# Reshaping a nanobody against a MarR family regulator

The target is a MarR family transcriptional regulator from Hyphomicrobiales: MTVDTKPGPRRRDAPATEMPDKEGIVGYKLRRAQLVVFHDFLQTFARMKIRPAEFSVLSMIARTPGLKQTEIAEALGIKRANFVALMDGLEARGLADRRKGGADRRSHALHLTPEGERFVRKMVAVWHEHEDRMVDRLGGPQERDRLIELLDRLLAGQEAAKED

The starting binder is a nanobody: QVQLQESGGGLVQPGGSLRLSCAASGGTFGTILSSWVRQAPGEGREWVSSITTSSGKTFYADSVKGRFTIARDNVKNTLYLLMDSLKSDDTAVYYCAKISDGWAGVLSDHWGQGTQVTVSS

In silico complex, binder last:
Amino acid sequence: MTVDTKPGPRRRDAPATEMPDKEGIVGYKLRRAQLVVFHDFLQTFARMKIRPAEFSVLSMIARTPGLKQTEIAEALGIKRANFVALMDGLEARGLADRRKGGADRRSHALHLTPEGERFVRKMVAVWHEHEDRMVDRLGGPQERDRLIELLDRLLAGQEAAKED
Amino acid sequence: QVQLQESGGGLVQPGGSLRLSCAASGGTFGTILSSWVRQAPGEGREWVSSITTSSGKTFYADSVKGRFTIARDNVKNTLYLLMDSLKSDDTAVYYCAKISDGWAGVLSDHWGQGTQVTVSS
Repeated sequence: MTVDTKPGPRRRDAPATEMPDKEGIVGYKLRRAQLVVFHDFLQTFARMKIRPAEFSVLSMIARTPGLKQTEIAEALGIKRANFVALMDGLEARGLADRRKGGADRRSHALHLTPEGERFVRKMVAVWHEHEDRMVDRLGGPQERDRLIELLDRLLAGQEAAKED
Repeated sequence: QVQLQESGGGLVQPGGSLRLSCAASGGTFGTILSSWVRQAPGEGREWVSSITTSSGKTFYADSVKGRFTIARDNVKNTLYLLMDSLKSDDTAVYYCAKISDGWAGVLSDHWGQGTQVTVSS
């Protein structure tokens, strides 16, 4: 197919002060793609009736058994009052609880209940389903890997720049 | 891809000291918690100590509190565990781990290969 290359109002004919076509701009595409991925993710999790902050708490409990309420809140950047409310909700759903340290009631370790463990496993499976849909939209695992490689190039040097 | 490599393990007598290091390479963007975790032979993994990325607050398991110190060097991108007053119960493979804030509450973690610490007379 012969591409129509006749001169027109496309990018190469634009005035010197006109912005490039946004469809070819990396930053615009990244922002638009992020919105598409985020929307799919939210729809995927809506049926589970859990908020991201609640899932972060469950995930941290699963990964760091032995941390206490205040330590998990600090790691996740959640204010104590908000964290207490989150934990109350998770306990009400039977997903996590506060185990007393015997006589020391001021020191409570957090742990998942058996239902909480099942819930986290289910969320991980749902997350994999979401990721598989994104990979399929990209055209398969090779295209996903190529995209990740390119994104890693854009992300390179972030830590070094902060050190300066 | 984040890569973590532990070093500094070895054989030491009870009461001795060791310093473990964990060098990180690759992107560590999004890390919220850096941790040391250990595994004794035939046992499950046991959390030892953590340090938060944002505030630098440190946390310790009761079994090591007062004897171990976690520290980090952001310039060298290195995590340390200073171990004093070592006991035979501290014998284990020690792993460095980094937990990152993922997408929509999904956390991810990266682990090193581990370094052996043996405390025996």

The site is mostly helical. Target Phe38 and Phe41 form an aromatic patch under the nanobody's CDR3 loop, which also reaches target Ser56, Met60 and Arg63. CDR2 lies against target Leu67 and the acidic pair Glu71 and Glu74.

All structures and binding outcomes here are predicted by a model, not measured in an assay. Numbering runs sequentially along each chain, not by an antibody scheme, and residues belong to the binder unless marked as the target's.

## Step 1: Ser35 to Arg

Ser35, in CDR1, has no steady contact with the target. With arginine there, predicted binding is improved, and this becomes the working design. Arg35 rests against target Arg63, while Ser50 gains a hydrogen bond to target Thr64. The added contacts may outweigh the repulsion between the two positive charges.

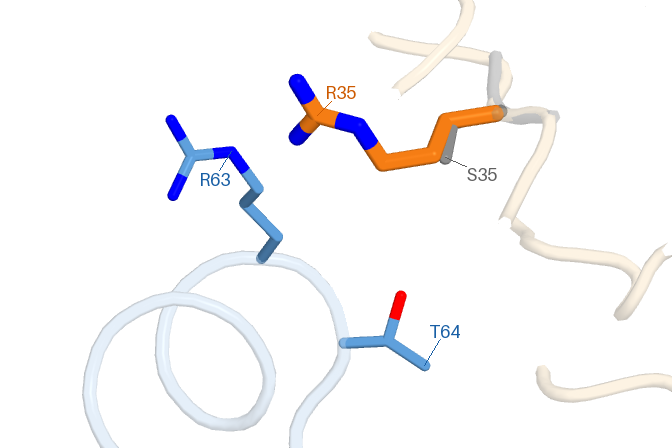
Ser35 (gray, overlaid on the new pose) to Arg (orange), with target Arg63 and Thr64 (blue). The close-ups each come from a single predicted structure, whose polar contacts are dashed; the description keeps to bonds found in a majority of the models.

## Step 2: Gly105 to Thr

The backbone of Gly105, in CDR3, hydrogen-bonds to target Ser56. The swap is expected to hurt and is dropped. The nanobody sits differently, with Thr105 only grazing target Trp127. A branched side chain may not suit this close approach.

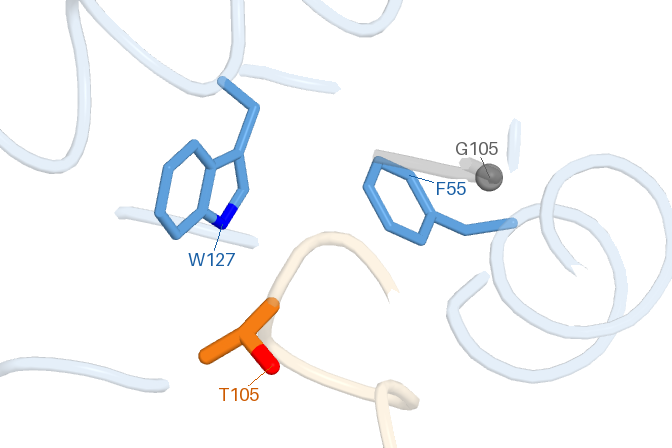
Gly105 to Thr, the old binder overlaid on the new pose, with target Phe55 and Trp127.

## Step 3: Thr52 to Leu, Ser55 to Lys

In CDR2, Thr52 brushes target Leu67 and Ser55 brushes target Glu74. The pair of swaps is predicted to be beneficial, and both are kept. Leu52 packs against target Leu67 and Glu71, Lys55 forms a salt bridge with target Glu74, and Lys57 gains one with target Glu71. Fuller packing and complementary charge could each contribute.

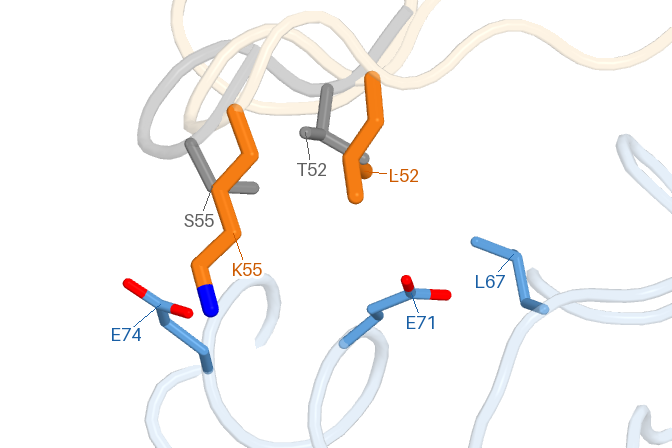
Thr52 to Leu and Ser55 to Lys, with target Leu67, Glu71 and Glu74.

## Step 4: Arg35 to Ser, Ala104 to Pro, Ser108 to Thr

Arg35 leans on target Arg63, which Ser108 only skims, and Ala104 touches target Phe41. This variant is less likely to bind, by the model, and is set aside. Ser35 makes no steady contact, Ser50 loses its hydrogen bond, and Pro104 meets target Phe38. Undoing step 1 may explain the result, although the two CDR3 swaps could share the blame.

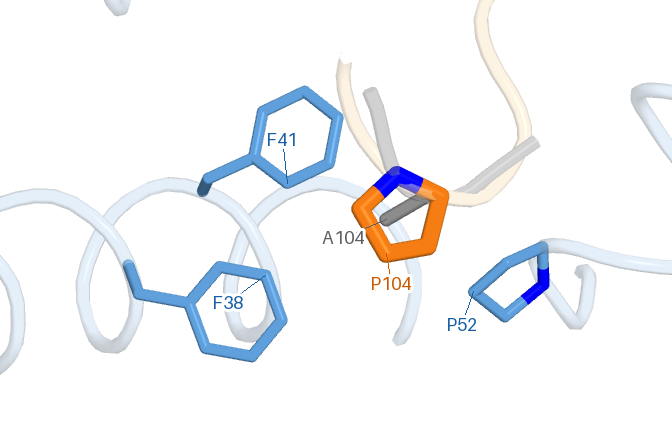
Ala104 to Pro, with target Phe38, Phe41 and Pro52.

## Step 5: Trp103 to Tyr

Trp103, in CDR3, covers target Val37, Phe38 and Phe41. Predicted binding is essentially unchanged, so the working design keeps tryptophan. Tyrosine still reaches both phenylalanines, which suggests that a single ring does most of the job.

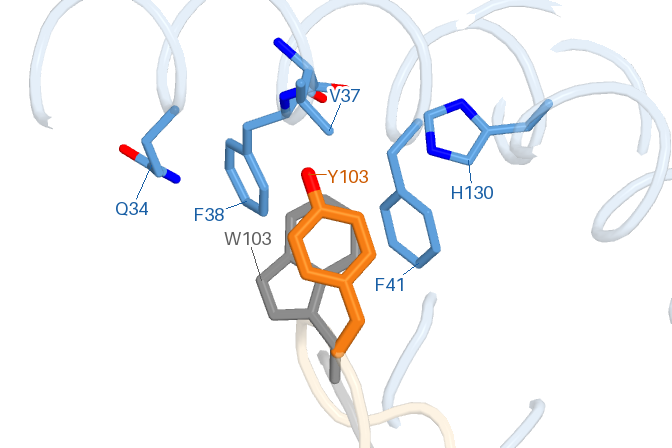
Trp103 to Tyr, with target Gln34, Val37, Phe38 and Phe41.

## Step 6: Arg35 to Asp, Asp101 to Asn, Gly105 to Trp

Arg35 contacts target Arg63, while Asp101 lightly touches target Asp164 and Gly105 now skims target Pro52 and Ser56. The combination is predicted to be strongly deleterious and is discarded. The model cannot place the nanobody reliably, so there are no new contacts to interpret. Crowding by tryptophan and the loss of Arg35 are both plausible causes.

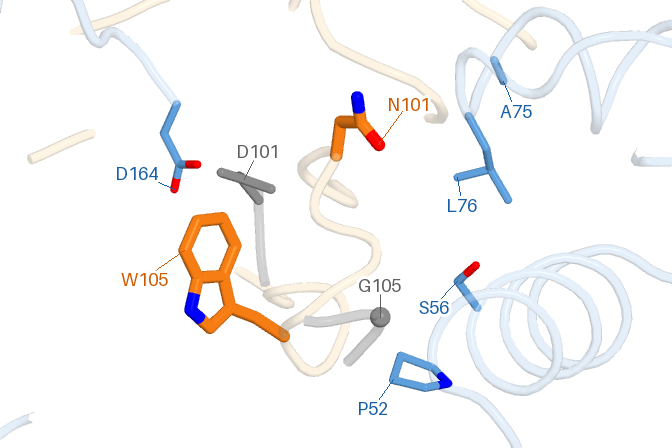
Gly105 to Trp and Asp101 to Asn, overlaid on the earlier pose, with target Pro52, Ser56, Leu76 and Asp164.

## Step 7: Asp101 to Lys

Asp101, in CDR3, makes only glancing contact with target Asp164. Lysine is expected to help and joins the working design. It lies against target Leu76 and hydrogen-bonds to that residue's backbone, while Arg35 gains a bond to the backbone of target Arg63. Lysine's reach and donor group probably allow a contact that aspartate cannot make.

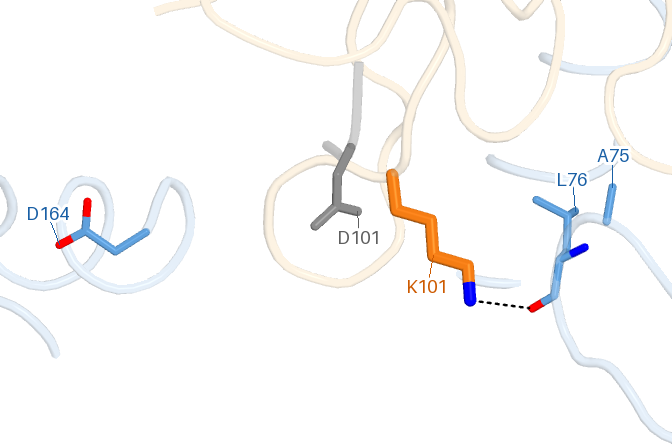
Asp101 to Lys, with target Ala75, Leu76 and Asp164.

## Step 8: Leu33 to Met, Trp103 to Tyr, Ala104 to Glu

Leu33, in CDR1, hardly reaches target Arg63 and Thr64, while Trp103 and Ala104 sit on the aromatic patch. Together the swaps are predicted to be helpful, and all are carried forward.

Met33 settles among target Met60, Thr64 and Leu67. Tyr103 keeps the ring contacts and hydrogen-bonds to target Gln34, and Glu104 lies along target Phe38 and Phe41. Ser54 and Gly105 gain bonds to target Glu74 and Ser56, respectively. Since tyrosine alone is neutral in step 5, the gain likely depends on at least one of its companions.

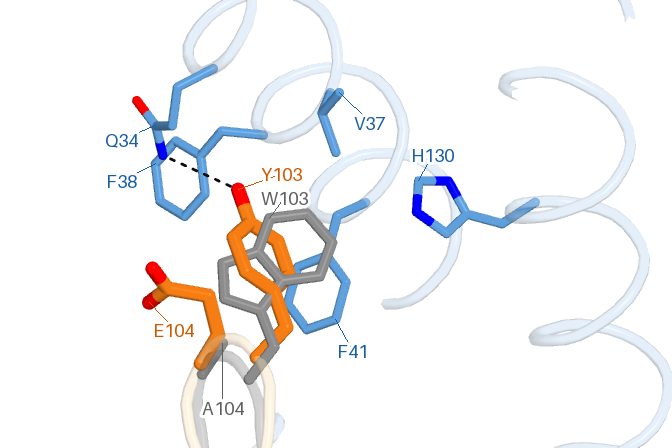
Trp103 to Tyr and Ala104 to Glu, with target Gln34, Val37, Phe38 and Phe41.

## Step 9: Ser50 to Glu

Ser50, in CDR2, touches and hydrogen-bonds to target Thr64. Predicted binding is reduced, and serine stays. Glu50 makes the same contacts, but Met33 and Leu52 lose target Leu67, and Trp47 loses target Pro65. The longer side chain may push its neighbours off this target loop.

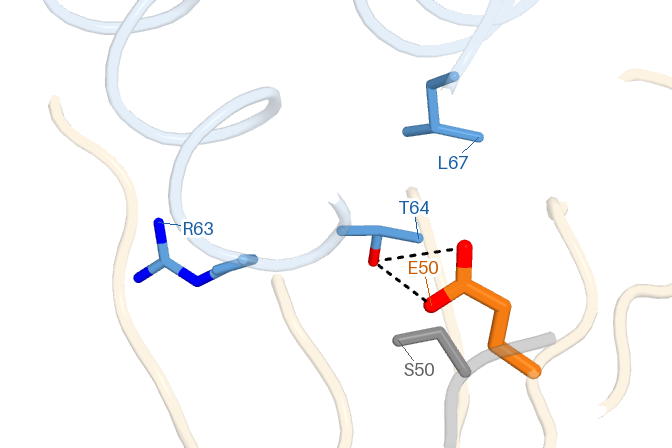
Ser50 to Glu, with target Arg63, Thr64 and Leu67.

## Step 10: Glu104 to Pro, Asp109 to Thr

Glu104 rests on target Phe38 and Phe41, and Asp109, also in CDR3, forms a salt bridge with target Arg63. These swaps are expected to hurt badly, and neither is kept. Pro104 holds only target Phe38, the bridge disappears, and Tyr103 loses its hydrogen bond. A distorted loop and the missing charge may both matter.

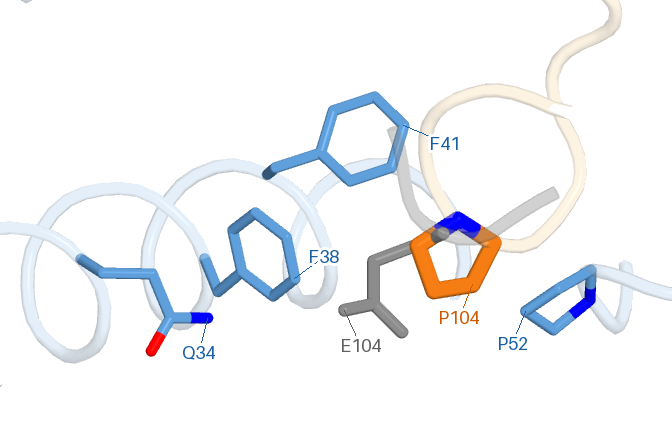
Glu104 to Pro, with target Gln34, Phe38, Phe41 and Pro52.

## Step 11: Arg35 to Ser, Lys55 to Ser, Tyr103 to Trp

The outgoing residues make polar contacts with target Arg63, Glu74 and Gln34, respectively. By the model, the variant is far less likely to bind, so the working design stands. Ser35 loses touch, Ser55 offers a hydrogen bond in place of a salt bridge, and Trp103 holds only the phenylalanines. Ser50 also leaves target Thr64. The losses probably add up.

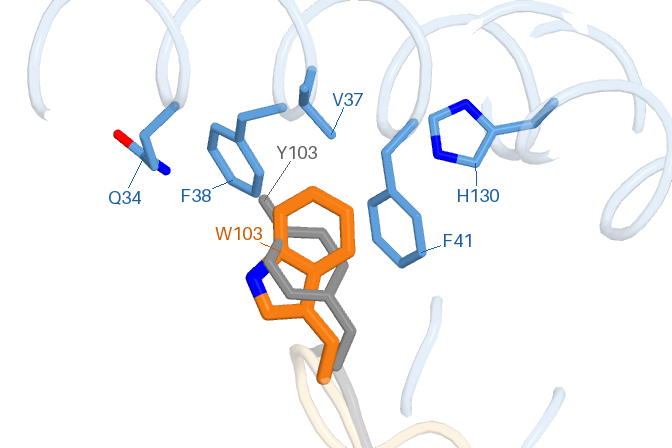
Tyr103 to Trp, with target Gln34, Val37, Phe38 and Phe41.

## Step 12: Ile32 to Val, Gly105 to His, Asp109 to Glu

Ile32, in CDR1, spans target Met60 and Ala75, Gly105 bonds to target Ser56, and Asp109 pairs with target Arg63. The set is predicted to be very harmful and is dropped. His105 keeps the backbone bond and Glu109 the salt bridge, but Val32 loses target Ala75, and Ser54 and Tyr103 lose their hydrogen bonds. The contacts do not single out a cause.

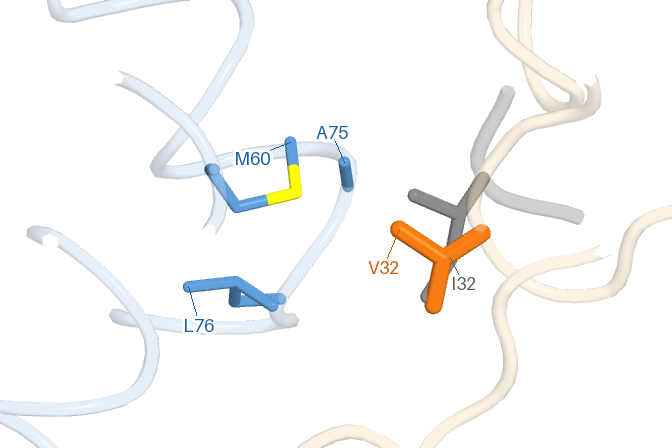
Ile32 to Val, with target Met60, Ala75 and Leu76.

## Step 13: Asp109 to Thr

Asp109, the salt-bridge partner of target Arg63, now changes alone. The swap is predicted to be deleterious and is not kept. Thr109 scarcely reaches the arginine, so the lost charge pair is the likely cost. The larger drop in step 10 suggests that Pro104 adds harm there.

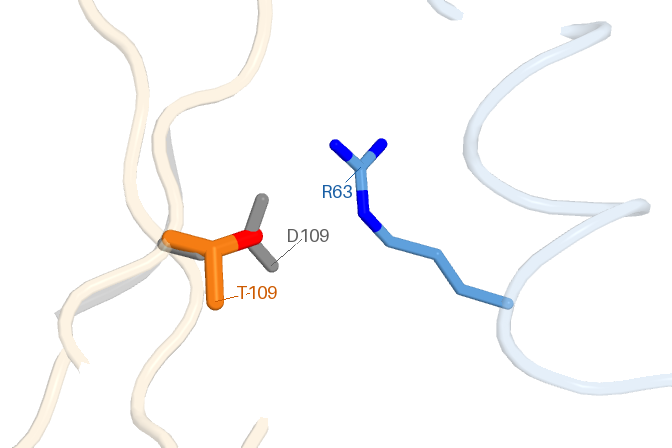
Asp109 to Thr, with target Arg63.

## Step 14: Arg35 to Leu

Arg35 lies along target Arg63 and bonds to its backbone. With leucine, predicted binding is sharply reduced, so arginine stays. Leu35 only brushes target Arg63 and Thr64, and Ile32 and Met33 lose packing. Arginine's length and hydrogen bonding appear to be worth more than relief from charge repulsion.

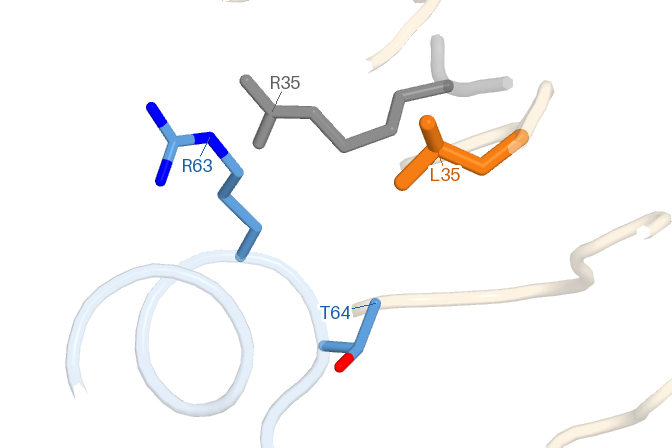
Arg35 to Leu, with target Arg63 and Thr64.

## Step 15: Tyr103 to Ile

Tyr103 bonds to target Gln34 and covers target Val37, Phe38 and Phe41. Isoleucine is expected to hurt and is passed over. It retains only the phenylalanine contacts. Since tryptophan matches tyrosine in step 5, the missing aromatic ring may matter alongside the lost bond.

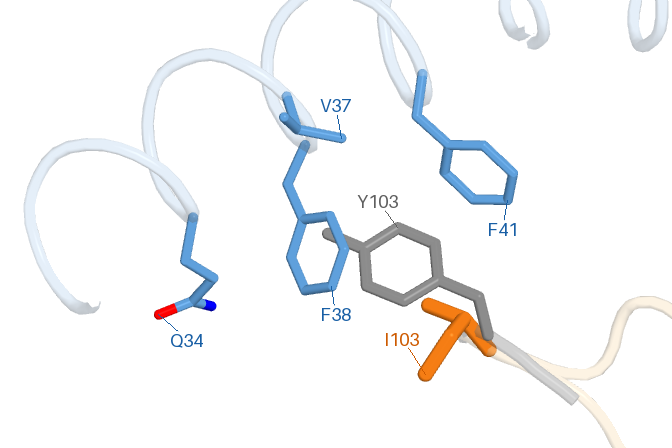
Tyr103 to Ile, with target Gln34, Val37, Phe38 and Phe41.

## Step 16: Met33 to Tyr, Val106 to Leu, Leu107 to Asp

Met33 contacts target Met60, Thr64 and Leu67. In CDR3, Val106 nestles among target Phe41, Phe45 and Phe55, and Leu107 against target Ser56, Ser59, Met60 and Arg63. The variant is much less likely to bind, by the model, and is discarded. No dependable pose emerges. Burying a charge at 107 could be costly, as could enlarging the other two side chains.

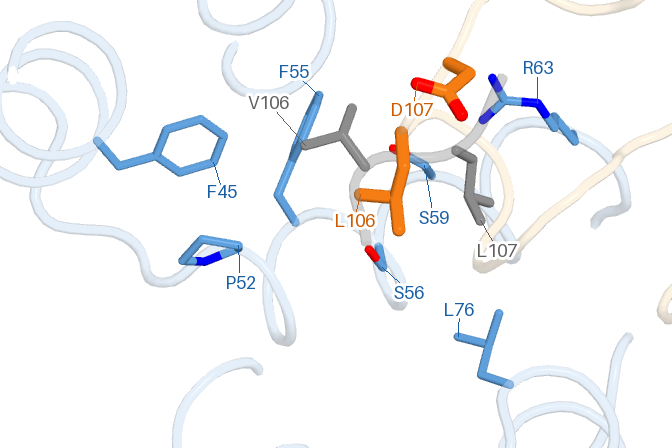
Val106 to Leu and Leu107 to Asp, overlaid on the earlier pose, with target Phe45, Phe55, Ser56, Ser59 and Arg63.

## Step 17: Asp109 to Tyr

Asp109 sets its negative charge against target Arg63. Tyrosine is predicted to be highly harmful, and aspartate remains. The ring touches the arginine without a salt bridge, and Lys101 loses its hold on target Leu76. Bulk on top of lost charge may explain why it fares worse than threonine.

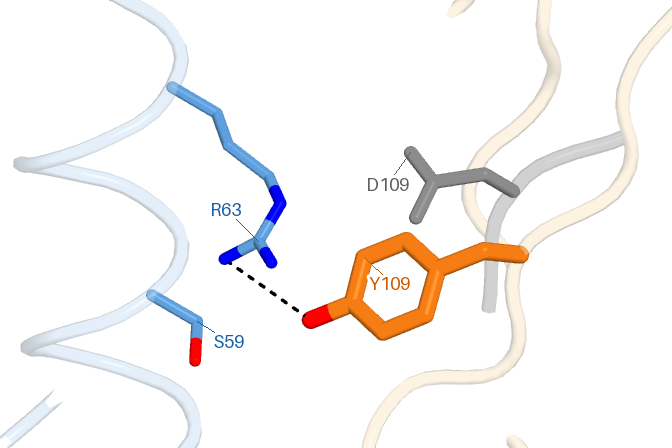
Asp109 to Tyr, with target Ser59 and Arg63.

## Step 18: Leu107 to Asn

Leu107 fits against the target helix from Ser56 to Arg63. Predicted binding is greatly reduced, and leucine is retained. Asn107 makes only faint contacts, and Met33 loses target Met60. Because asparagine is similar in size but polar, this spot probably needs a hydrophobic side chain, which also fits step 16.

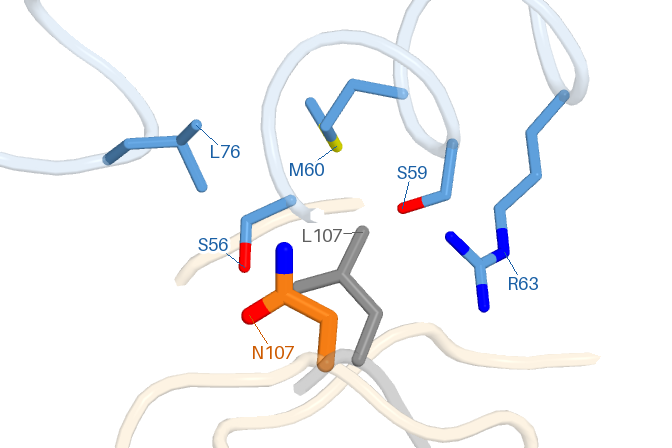
Leu107 to Asn, with target Ser56, Ser59, Met60, Arg63 and Leu76.

## What this target wants

The best design is the one from step 8, which also carries the swaps of steps 1, 3 and 7. By the model, it has a confident interface and is far more likely to bind than the starting nanobody.

Its sequence is: QVQLQESGGGLVQPGGSLRLSCAASGGTFGTIMSRWVRQAPGEGREWVSSILTSKGKTFYADSVKGRFTIARDNVKNTLYLLMDSLKSDDTAVYYCAKISKGYEGVLSDHWGQGTQVTVSS

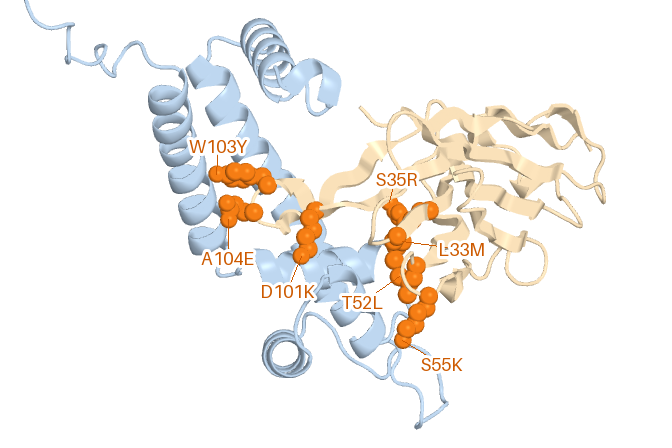
The final complex, with the target pale blue, the binder pale orange and the changed side chains as orange spheres.

The predictions favor a CDR3 with an aromatic ring at 103 over target Phe38 and Phe41, and hydrophobic Leu107 against target Met60. Val106 and Met33 add nonpolar packing, though neither is tested alone.

Around this core, they favor Asp109 paired with target Arg63, and long hydrogen-bond donors, Arg35 and Lys101, that reach the target's backbone. In CDR2, Leu52 and Lys55 are favored as a pair, meeting target Leu67 and the acidic patch at target Glu71 and Glu74.

Small residues appear best at 50 and 105, where serine and glycine remain. The predictions argue against enlarging either, making 107 polar, removing the charge at 109 or the ring at 103, shortening Arg35 and, less certainly, putting proline at 104.